The target is a nucleotidyltransferase domain-containing protein from Gammaproteobacteria.

Target sequence: MAGLERLADVYGFGSYFKGESNFNDIDILIVQNSNSFKSCKVAISLKKNLLARVDKVSVTMLSKSEESEVNFIEKASAKHLSPYNGKNLCEIIAAIEDISSVCK

Starting antibody Fv, with its heavy chain (HC) and light chain (LC) each numbered sequentially: VH: QVQLVQSGAEVKKPGSSVKVSCKASGGTSKPYSVHWVRQAPGQGLEWIGRIVVLVGRTNYNQKFKGRATITADKSTSTAYMELSSLRSEDTAVYYCARFDFSGDTEFIYWGQGTLVTVSS VL: QIQLTQSPSSLSASVGDRVTITCSASSSVNGIYWYQQKPGKAPKAWIYYTSSLASGVPSRFSGSGSGTDYTLTISSLQPEDFATYYCQQRNYLPYTFGGGTKVEIK

Predicted starting complex, target first:
């Protein structure tokens, strides 16, 4: 983790991450942590991968400046799950659920 | 490298409960799940359930629903499995297994096992 | 629930033999795991996701398969390979193990 490029941070919010037994969606927030073209492309790729692999997932994306402006993390009581460096999709999915078949 | 150390063997009477612990050494802040598996004498492996530790969500084999409870304490890197209303057929070695990812590489670690004997 | 049927349940073989163990799923899965267990010991992860050998597993072991049919093969059996081998699916809850295949010395 230390020394790896931190291109985005991934948060969970909503009833799934509050431990409620009855939930409709797995709510994910991706915050792009860099203004580079690479950071943007990586965040979009992560969203696509999550939508393709995690059933019931709903993904919101914000830039760092957008998040600061609307204060989404605080207002949603979002839980930090993992940074994303472009090479750790399985770690992110593992933070959400058991991943043996989903990550592939 | 993660090492899992389980609590010691237990002798229990029918109708009581047992709680087995599984402490990880060398654990990380990375996401992982802990599974519980049992093996009756001379028998195969049977999946009891699991916990996704960061989220705290659990799933159980229906065979054990209502009797098994899996929890985790992230601050001590310890997972627990409690089985209530014990019967003689619950006599088994109980294993914890931890499933980690580092990047996209998967690692599976097993505890040494805990013998639970249920007899009158 | 997906049942995994391992065949054979036990076998006797000599050092140097080729050994094949099968794991058949009651419905299609996207890969299986293999574990080796010696008497009195915890299982060890042996083959990840059908064909990826765990660290330290000798190259004489291989795994293959897809859908409902999976195999573990030992190309030239060695004395340390006498153990019980279990398959597991982790695609669908509840996760399930095969009944095991005991490999014994002849």
């Amino acid at each position: 983790m230390a020394g790896l490029e931190r291109l985005a941070d991934v948060y969970g919010f909503g009833s799934y991450f509050k431990g409620e037994s009855n939930f409709n969606d797995i709510d994910i927030l991706i915050v792009q942590n860099s203004n580079s073209f690479k950071s943007c492309k990586v965040a979009i790729s992560l969203k696509k991968n999550l939508l393709a692999r995690v059933d019931k997932v709903s993904v919101t994306m914000l830039s760092k400046s957008e998040e600061s402006e609307v204060n989404f993390i605080e207002k949603a009581s979002a839980k930090h799950l993992s940074p994303y460096n472009g090479k750790n999709l399985c770690e992110i999915i593992a933070a959400i659920e058991d991943i043996s078949s989903v990550c592939k | 490298q993660v090492q899992l150390v389980q609590s010691g063997a237990e002798v229990k009477k029918p109708g009581s409960s047992v709680k087995v612990s599984c402490k990880a050494s060398g654990g990380t802040s990375k996401p992982y799940s802990v599974h519980w598996v049992r093996q009756a004498p001379g028998q195969g492996l049977e999946w009891i359930g699991r916990i996704v530790v960061l989220v705290g969500r659990t799933n159980y084999n229906q065979k054990f629903k209502g009797r098994a409870t899996i929890t985790a304490d992230k601050s001590t890197s310890t997972a627990y499995m409690e089985l209530s209303s014990l019967r003689s057929e619950d006599t088994a070695v109980y294993y914890c297994a931890r499933f980690d990812f580092s990047g996209d590489t998967e690692f599976i670690y097993w505890g040494q096992g805990t013998l639970v004997t249920v007899s009158s | 629930q997906i049942q995994l049927t391992q065949s054979p349940s036990s076998l006797s073989a000599s050092v140097g033999d080729r050994v094949t163990i099968t794991c058949s799923a009651s419905s299609s899965v996207n890969g299986i795991y293999w574990y080796q267990q010696k008497p009195g010991k915890a299982p060890k992860a042996w083959i990840y996701y059908t064909s990826s050998l765990a660290s330290g597993v000798p190259s004489r072991f291989s795994g293959s398969g897809s859908g409902t049919d999976y195999t573990l093969t030992i190309s030239s059996l060695q004395p340390e390979d006498f153990a019980t081998y279990y398959c597991q699916q982790r695609n669908y809850l509840p996760y399930t193990f095969g009944g095991g295949t005991k490999v014994e010395i002849k």

Every structure described here was computed, and every binding outcome is a prediction drawn from those models rather than a measurement.

## Candidate 1: HC Ser33 and Asp104

The first candidate combined HC p.Ser33Asn with HC p.Asp104Ile. The serine had only grazed target Asp98, while the aspartate lay against target Cys90 and hydrogen-bonded to its backbone. Predicted binding was greatly reduced from the start. The antibody could not be placed reliably, perhaps partly because an isoleucine side chain cannot form that hydrogen bond.

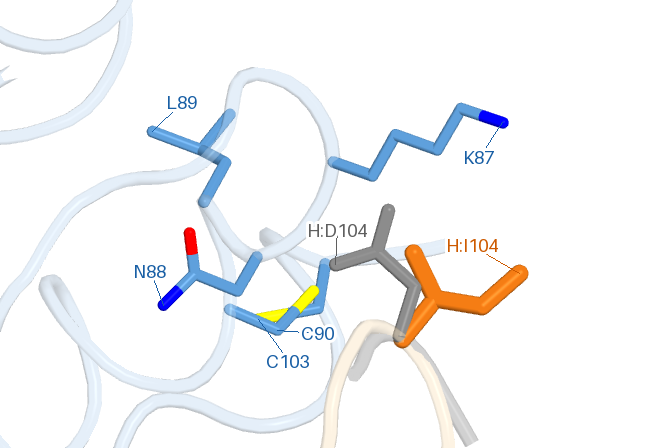
HC p.Asp104Ile near target Asn88, Leu89 and Cys90, with the old side chain in gray, the new one in orange and target residues in blue. The close-ups each come from a single predicted structure, whose polar contacts are dashed; the text counts only contacts that most of the models share.

## Candidate 2: HC Arg57 and LC Tyr95

HC p.Arg57Leu and LC p.Tyr95Leu were next tried on the starting design. The arginine had touched target Tyr16 and Phe23 and hydrogen-bonded to the backbones of Tyr16 and Glu20; the LC tyrosine brushed target Asp98. This was a poorer predicted binder, with no dependable pose. Leucine lacks arginine's reach and hydrogen-bond donors, which may have loosened this patch.

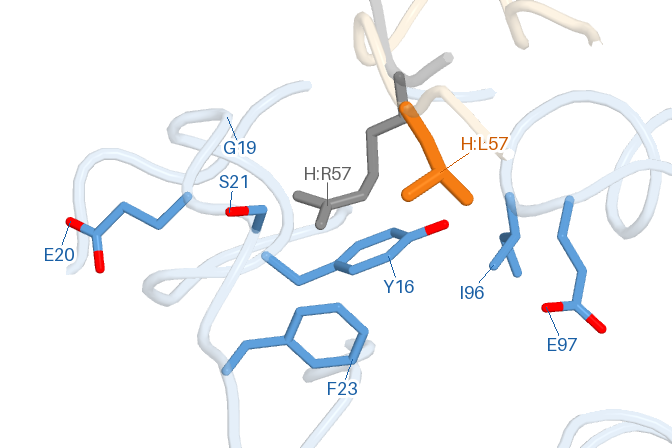
HC p.Arg57Leu beside target Tyr16, Glu20 and Phe23.

## Candidate 3: HC Asp104 and LC Tyr95

HC p.Asp104Ala trimmed the side chain bonded to target Cys90, and LC p.Tyr95Gln removed the ring near target Asp98. The result was a large predicted loss against the start. No trustworthy complex emerged, so the missing hydrogen bond and the missing ring both remained possible causes.

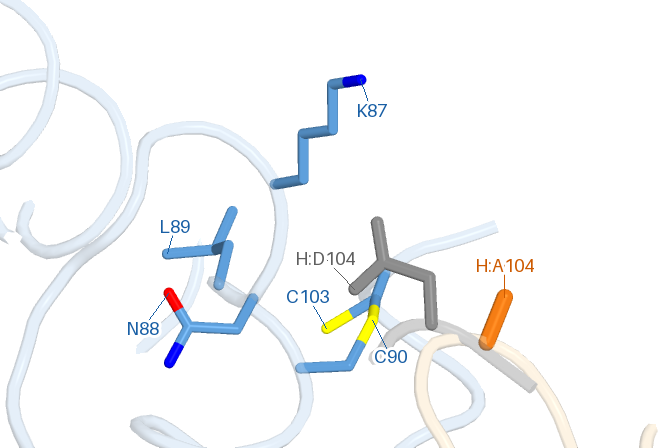
HC p.Asp104Ala with target Lys87 through Cys90 and Cys103.

## Candidate 4: HC Pro31 and Asp104

HC p.Pro31Thr altered a residue resting on target Glu91, Ala94 and Ala95, while HC p.Asp104Gln again changed the partner of target Cys90. The pair was inferior to the start by the score.

Threonine kept the proline's contacts, but glutamine bonded to the backbone of target Lys87 instead, and HC Lys30 lost its salt bridge to target Glu91. A longer, neutral side chain may have been an imperfect substitute for aspartate.

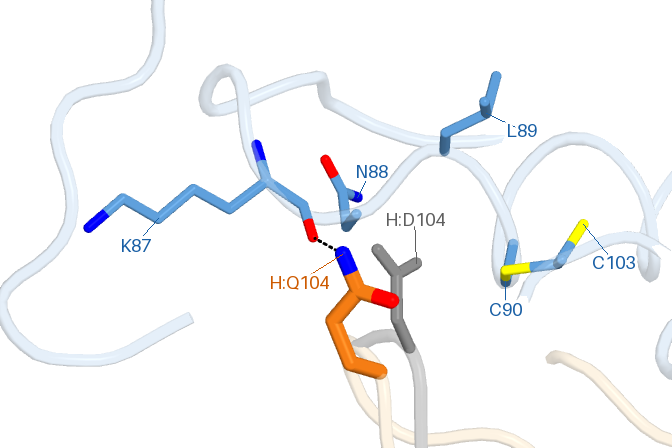
HC p.Asp104Gln near target Lys87 and Cys90.

## Candidate 5: LC Arg90 and Tyr95

LC p.Arg90Tyr and LC p.Tyr95Leu changed neighbors of target Asp98, which had a salt bridge with the arginine and slight contact with the tyrosine. Together they were predicted to destabilize the starting complex severely. The binding orientation became uncertain. A rigid ring may have fitted badly at LC 90, although removing the ring at LC 95 could also have mattered.

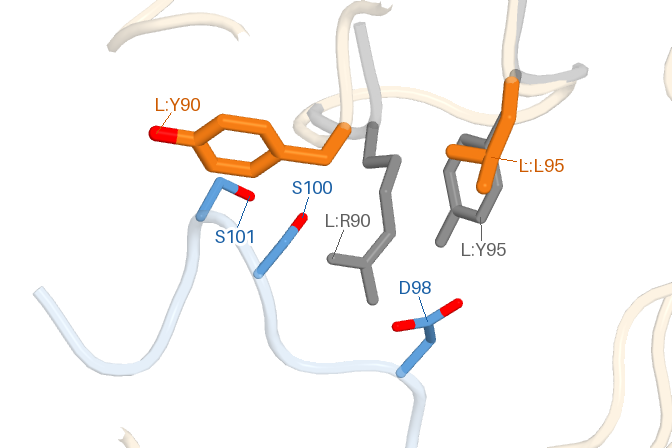
LC p.Arg90Tyr and LC p.Tyr95Leu, overlaid on the earlier pose, with target Asp98, Ser100 and Ser101.

## Candidate 6: HC Asp104 and LC Tyr49

HC p.Asp104Gly removed the side chain at target Cys90, and LC p.Tyr49Leu replaced a ring lying against target Lys104. This candidate was a far poorer predicted binder than the start, and its contacts could not be assigned. Glycine may have made the third HC binding loop too flexible, but its effect was not isolated.

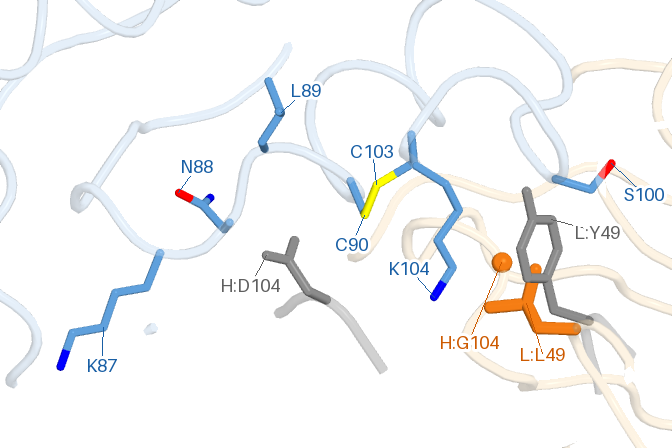
HC p.Asp104Gly and LC p.Tyr49Leu, superimposed on the earlier pose, near target Cys90 and Lys104.

## Candidate 7: HC Arg57 and LC Tyr33

HC p.Arg57Asn shortened the residue reaching target Tyr16, Glu20 and Phe23. It came with LC p.Tyr33Thr, at a position just touching target Ser100. Predicted binding was sharply reduced from the start, and the model gave no convincing arrangement. Asparagine can donate hydrogen bonds, but it was probably too short to reproduce those of arginine.

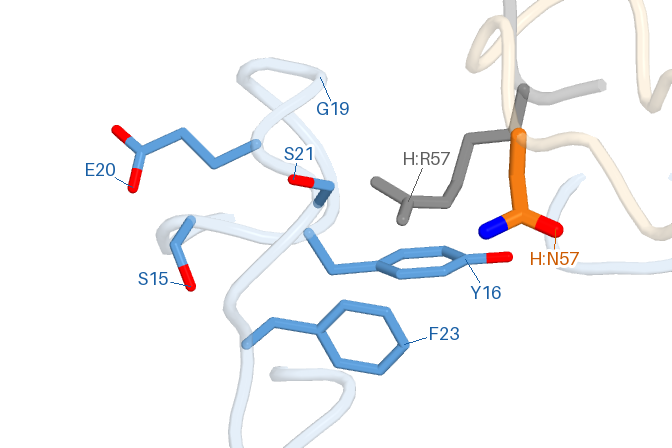
HC p.Arg57Asn alongside target Tyr16, Glu20 and Phe23.

## Candidate 8: LC Tyr33 and Arg90

LC p.Tyr33His changed the ring skimming target Ser100, while LC p.Arg90Asn replaced a salt-bridge partner of target Asp98. A large predicted loss left the start as the best design so far. Without a reliable pose, the contacts could not explain why these smaller polar residues fared poorly.

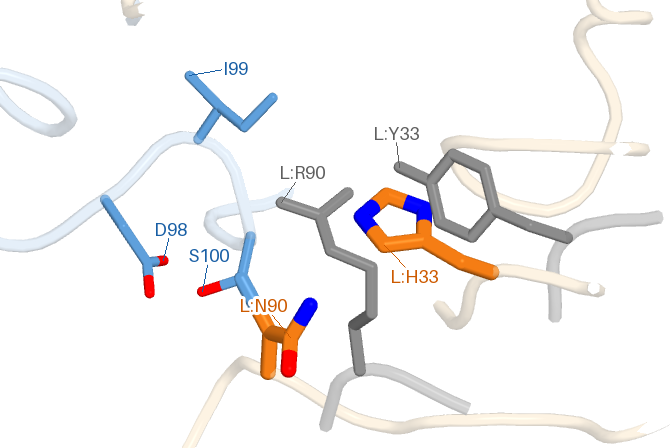
LC p.Arg90Asn and LC p.Tyr33His near target Asp98, Ile99 and Ser100.

## Candidate 9: HC Pro31 and Val55

HC p.Pro31Val was paired with HC p.Val55Ile. The proline had sat on target Glu91, Ala94 and Ala95, and HC Val55 on target Tyr16 and Phe17. Predicted binding was improved, and both replacements were carried forward.

HC Val31 kept the same neighbors, while HC Ile55 contacted target Phe17 and Ile96. HC Asp104 also met target Asn88. Better hydrophobic packing may have outweighed the losses: the HC Lys30 salt bridge and HC Gly103 hydrogen bond to target Glu91, and the HC Val52 contact with target Glu97.

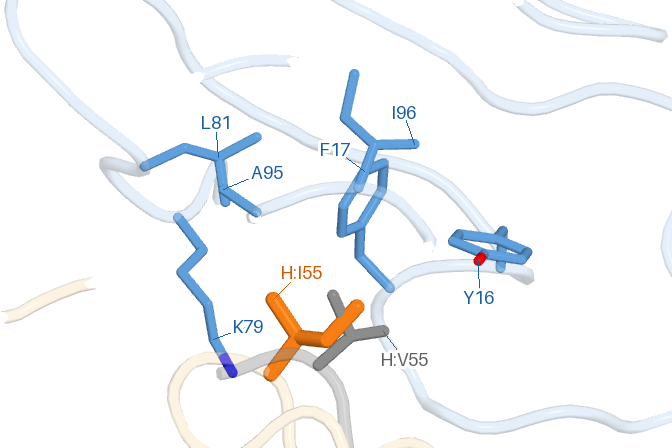
HC p.Val55Ile among target Tyr16, Phe17 and Ile96.

## Candidate 10: HC Arg57 and Glu106

HC p.Arg57Ile replaced the arginine bonded to the backbones of target Tyr16 and Glu20, and HC p.Glu106Arg reversed the charge of a residue hydrogen-bonded to target Ser100. By the score, this was far inferior to candidate 9. No secure placement was found. Isoleucine cannot supply arginine's hydrogen bonds, and the new positive charge may have been unwelcome near target Lys104.

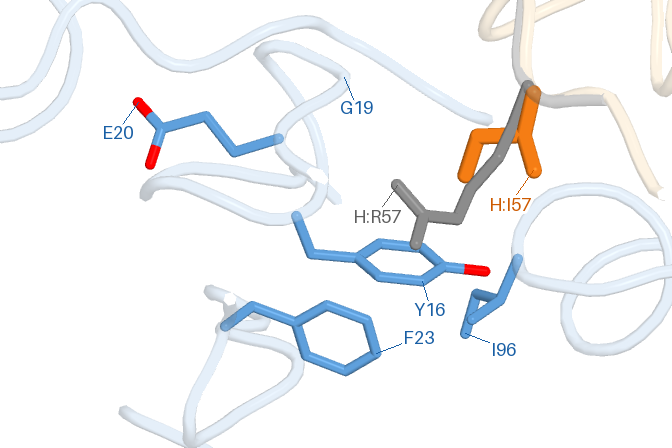
HC p.Arg57Ile, overlaid on the earlier pose, with target Tyr16, Glu20 and Phe23.

## Candidate 11: HC Val31 and Leu54

HC p.Val31Ile enlarged the residue on target Glu91, Ala94 and Ala95, while HC p.Leu54Thr shrank the one against target Leu81. Relative to candidate 9, predicted binding was reduced. Isoleucine retained valine's contacts, but threonine touched target Ala95 in place of Leu81. Giving up that leucine-to-leucine packing was the likelier cost.

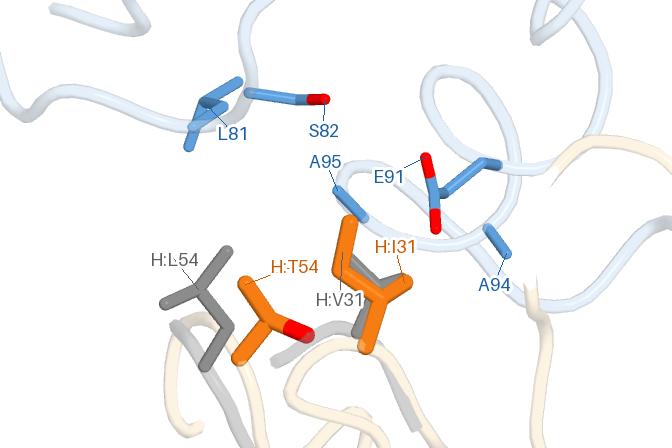
HC p.Val31Ile and HC p.Leu54Thr with target Leu81, Glu91, Ala94 and Ala95.

## Candidate 12: HC Phe101 and Glu106

HC p.Phe101Tyr added a hydroxyl to the ring contacting target Cys90, Glu91, Ala94 and Ser100. HC p.Glu106Val removed the carboxylate bonded to target Ser100. This was a better predicted binder than candidate 9 and became the best design so far.

The tyrosine stayed on target Cys90, Glu91 and Ala94, reached Cys103 and hydrogen-bonded to Asp98. The valine lay against target Cys103 and formed a backbone hydrogen bond with Lys104. HC Asp104 traded its links to target Asn88, Leu89 and Cys90 for a salt bridge and backbone bond with target Lys104, and HC Gly103 regained its bond to target Glu91. Together, the replacements seem to have helped this loop grip the target's C-terminal end.

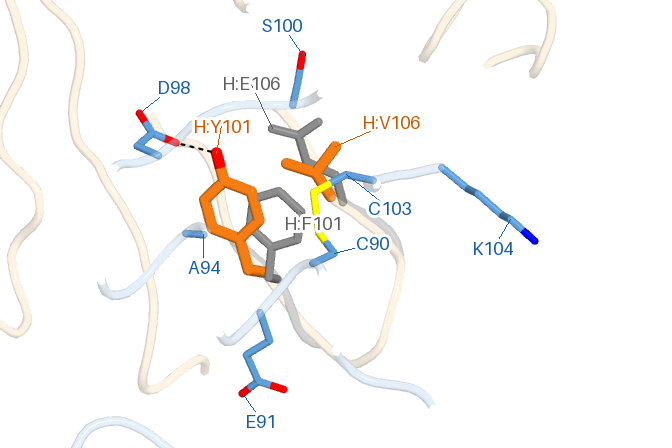
HC p.Phe101Tyr and HC p.Glu106Val with target Cys90, Asp98, Cys103 and Lys104.

## Candidate 13: HC Arg50 and Thr105

HC p.Arg50Lys kept a positive charge against target Asp98, and HC p.Thr105Phe enlarged a residue in marginal contact with target Cys90 and Lys104. Predicted binding was essentially unchanged, so candidate 12 was retained. The new lysine still touched target Asp98. Phenylalanine leaned on target Lys104, but HC Asp104 lost its salt bridge there, possibly cancelling any benefit.

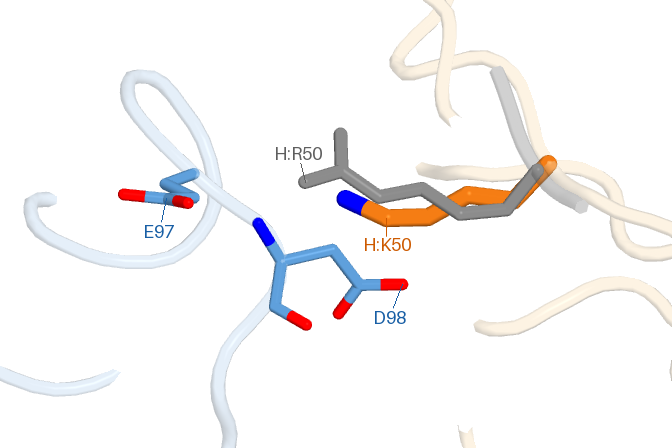
HC p.Arg50Lys beside target Glu97 and Asp98.

## Candidate 14: HC Arg50 and Ile55

HC p.Arg50Glu reversed the charge facing target Asp98, while HC p.Ile55Trp added bulk where isoleucine met target Phe17, Lys79 and Ile96. The pair was predicted to destabilize the candidate 12 complex greatly.

The antibody adopted a different pose, with tryptophan on target Phe72, Lys75 and Ala76 and glutamate lacking any consistent partner. Repulsion from target Asp98, crowding by the large ring, or both could have displaced it.

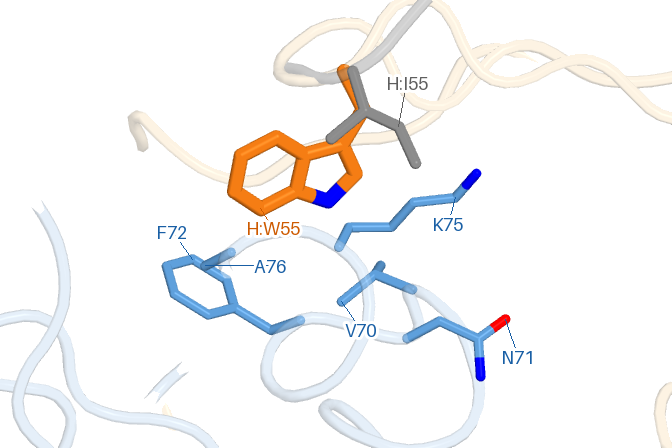
HC p.Ile55Trp near target Phe72, Lys75 and Ala76, with the old binder overlaid on the new pose.

## Candidate 15: HC Val31 and Val106

HC p.Val31Ile and HC p.Val106Ile each added a carbon, the former at target Glu91, Ala94 and Ala95, the latter at target Cys103 and Lys104. There was no clear predicted gain or loss, and candidate 12 stayed in place. Both isoleucines reproduced the valine contacts, suggesting room for extra bulk but little reward for it.

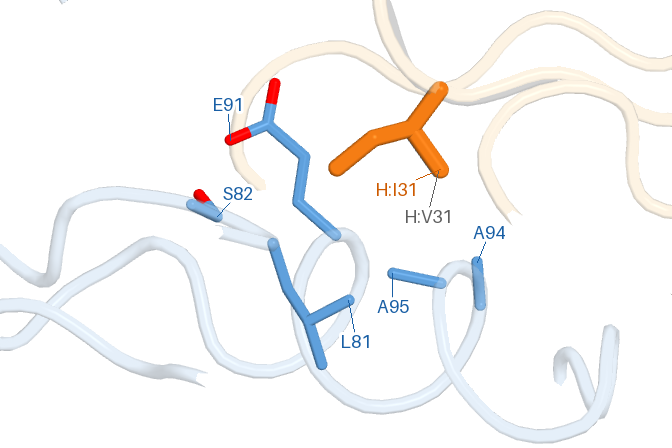
HC p.Val31Ile facing target Glu91, Ala94 and Ala95.

## Candidate 16: HC Ser33 and Gly103

HC p.Ser33Pro replaced a serine that now hydrogen-bonded to target Asp98, and HC p.Gly103Glu added a side chain where the backbone bonded to target Glu91. Compared with candidate 12, this was a much poorer predicted binder.

Proline touched target Asp98 without a hydrogen bond, and glutamate only skirted target Glu91 and its neighbors. The HC Asp104 salt bridge to target Lys104 also disappeared. Glycine probably allowed a close approach that a larger, acidic residue could not make.

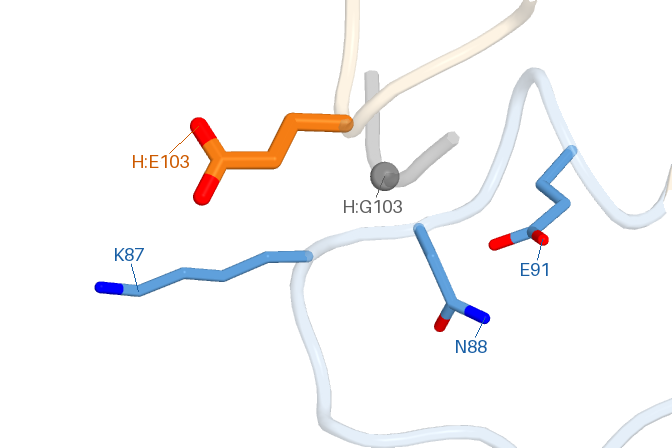
HC p.Gly103Glu near target Lys87, Asn88 and Glu91.

## Candidate 17: HC Lys30 and LC Arg90

HC p.Lys30Arg changed a residue hydrogen-bonded to target His80. LC p.Arg90Ala cut back one that had a salt bridge with target Asp98, plus packing and a backbone bond with target Ser100. The combination was superior to candidate 12 by the score and was carried forward.

HC Arg30 formed a salt bridge with target Glu91 and hydrogen-bonded to target Ser82 and the Leu81 backbone. LC Ala90 and HC Phe99 settled against target Ile99, whose backbone bonded to HC Tyr101, though some packing elsewhere was lost. The gain may reflect arginine's broader hydrogen bonding, room made for target Ile99, or both.

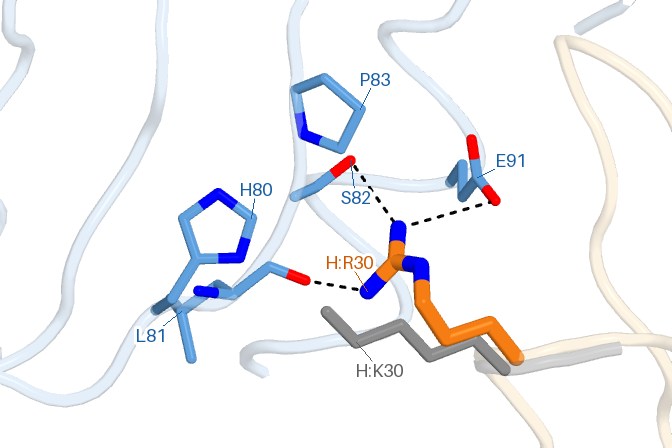
HC p.Lys30Arg with target His80, Leu81, Ser82 and Glu91.

## Candidate 18: HC Val34 and Thr105

HC p.Val34Ile altered a residue with no lasting target contact, and HC p.Thr105Glu one at the fringe of target Cys90 and Lys104. Predicted binding was reduced from candidate 17.

Neither new side chain engaged the target firmly. Contacts with target Ser100 appeared, while HC Phe99 and Tyr101 lost their hold on target Ile99, which suggested an indirect cost from a shifted interface.

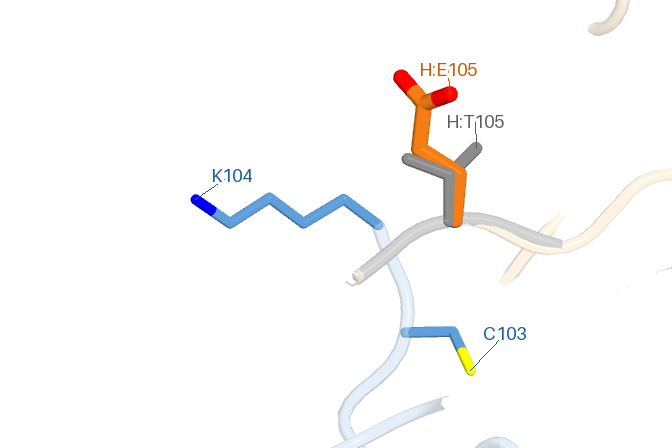
HC p.Thr105Glu near target Cys103 and Lys104.

## What the predictions favor

Candidate 17 was the best overall and a far better predicted binder than the start. It carried HC p.Lys30Arg, p.Pro31Val, p.Val55Ile, p.Phe101Tyr and p.Glu106Val, together with LC p.Arg90Ala, and its interface was modeled with confidence.

Final sequence: VH: QVQLVQSGAEVKKPGSSVKVSCKASGGTSRVYSVHWVRQAPGQGLEWIGRIVVLIGRTNYNQKFKGRATITADKSTSTAYMELSSLRSEDTAVYYCARFDYSGDTVFIYWGQGTLVTVSS VL: QIQLTQSPSSLSASVGDRVTITCSASSSVNGIYWYQQKPGKAPKAWIYYTSSLASGVPSRFSGSGSGTDYTLTISSLQPEDFATYYCQQANYLPYTFGGGTKVEIK

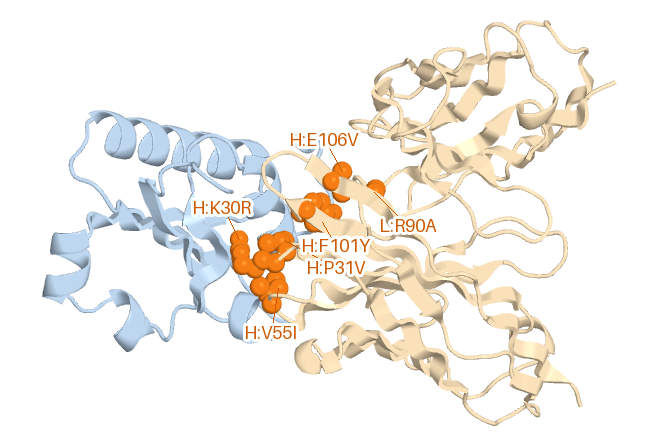
The whole final complex, with the target in pale blue, the binder in pale orange and side chains that differ from the start as orange spheres.

Because replacements came in pairs, preferences at single positions are inferences. The predictions favor surrounding target Asp98 with hydrogen-bond donors at HC Ser33, His35 and Tyr101, plus a positive charge at HC 50. Next door, target Ile99 suits a nonpolar enclosure of HC Phe99, LC Tyr33, LC Tyr95 and a small LC Ala90.

Around that center, they favor arginine at HC 30 for target Ser82 and Glu91, and at HC 57 for the backbones of target Tyr16 and Glu20. Medium aliphatic side chains suit HC 31, 54, 55 and 106, facing target Ala94, Leu81, Phe17 and Cys103 respectively. Glycine at HC 103 fits close to target Glu91, and aspartate at HC 104 pairs with target Lys104.

The predictions argue against replacing HC Arg57 or Asp104, placing acidic residues at HC 50, 103 or 105, putting tryptophan at HC 55 or tyrosine or asparagine at LC 90, and removing the LC tyrosines that line the interface.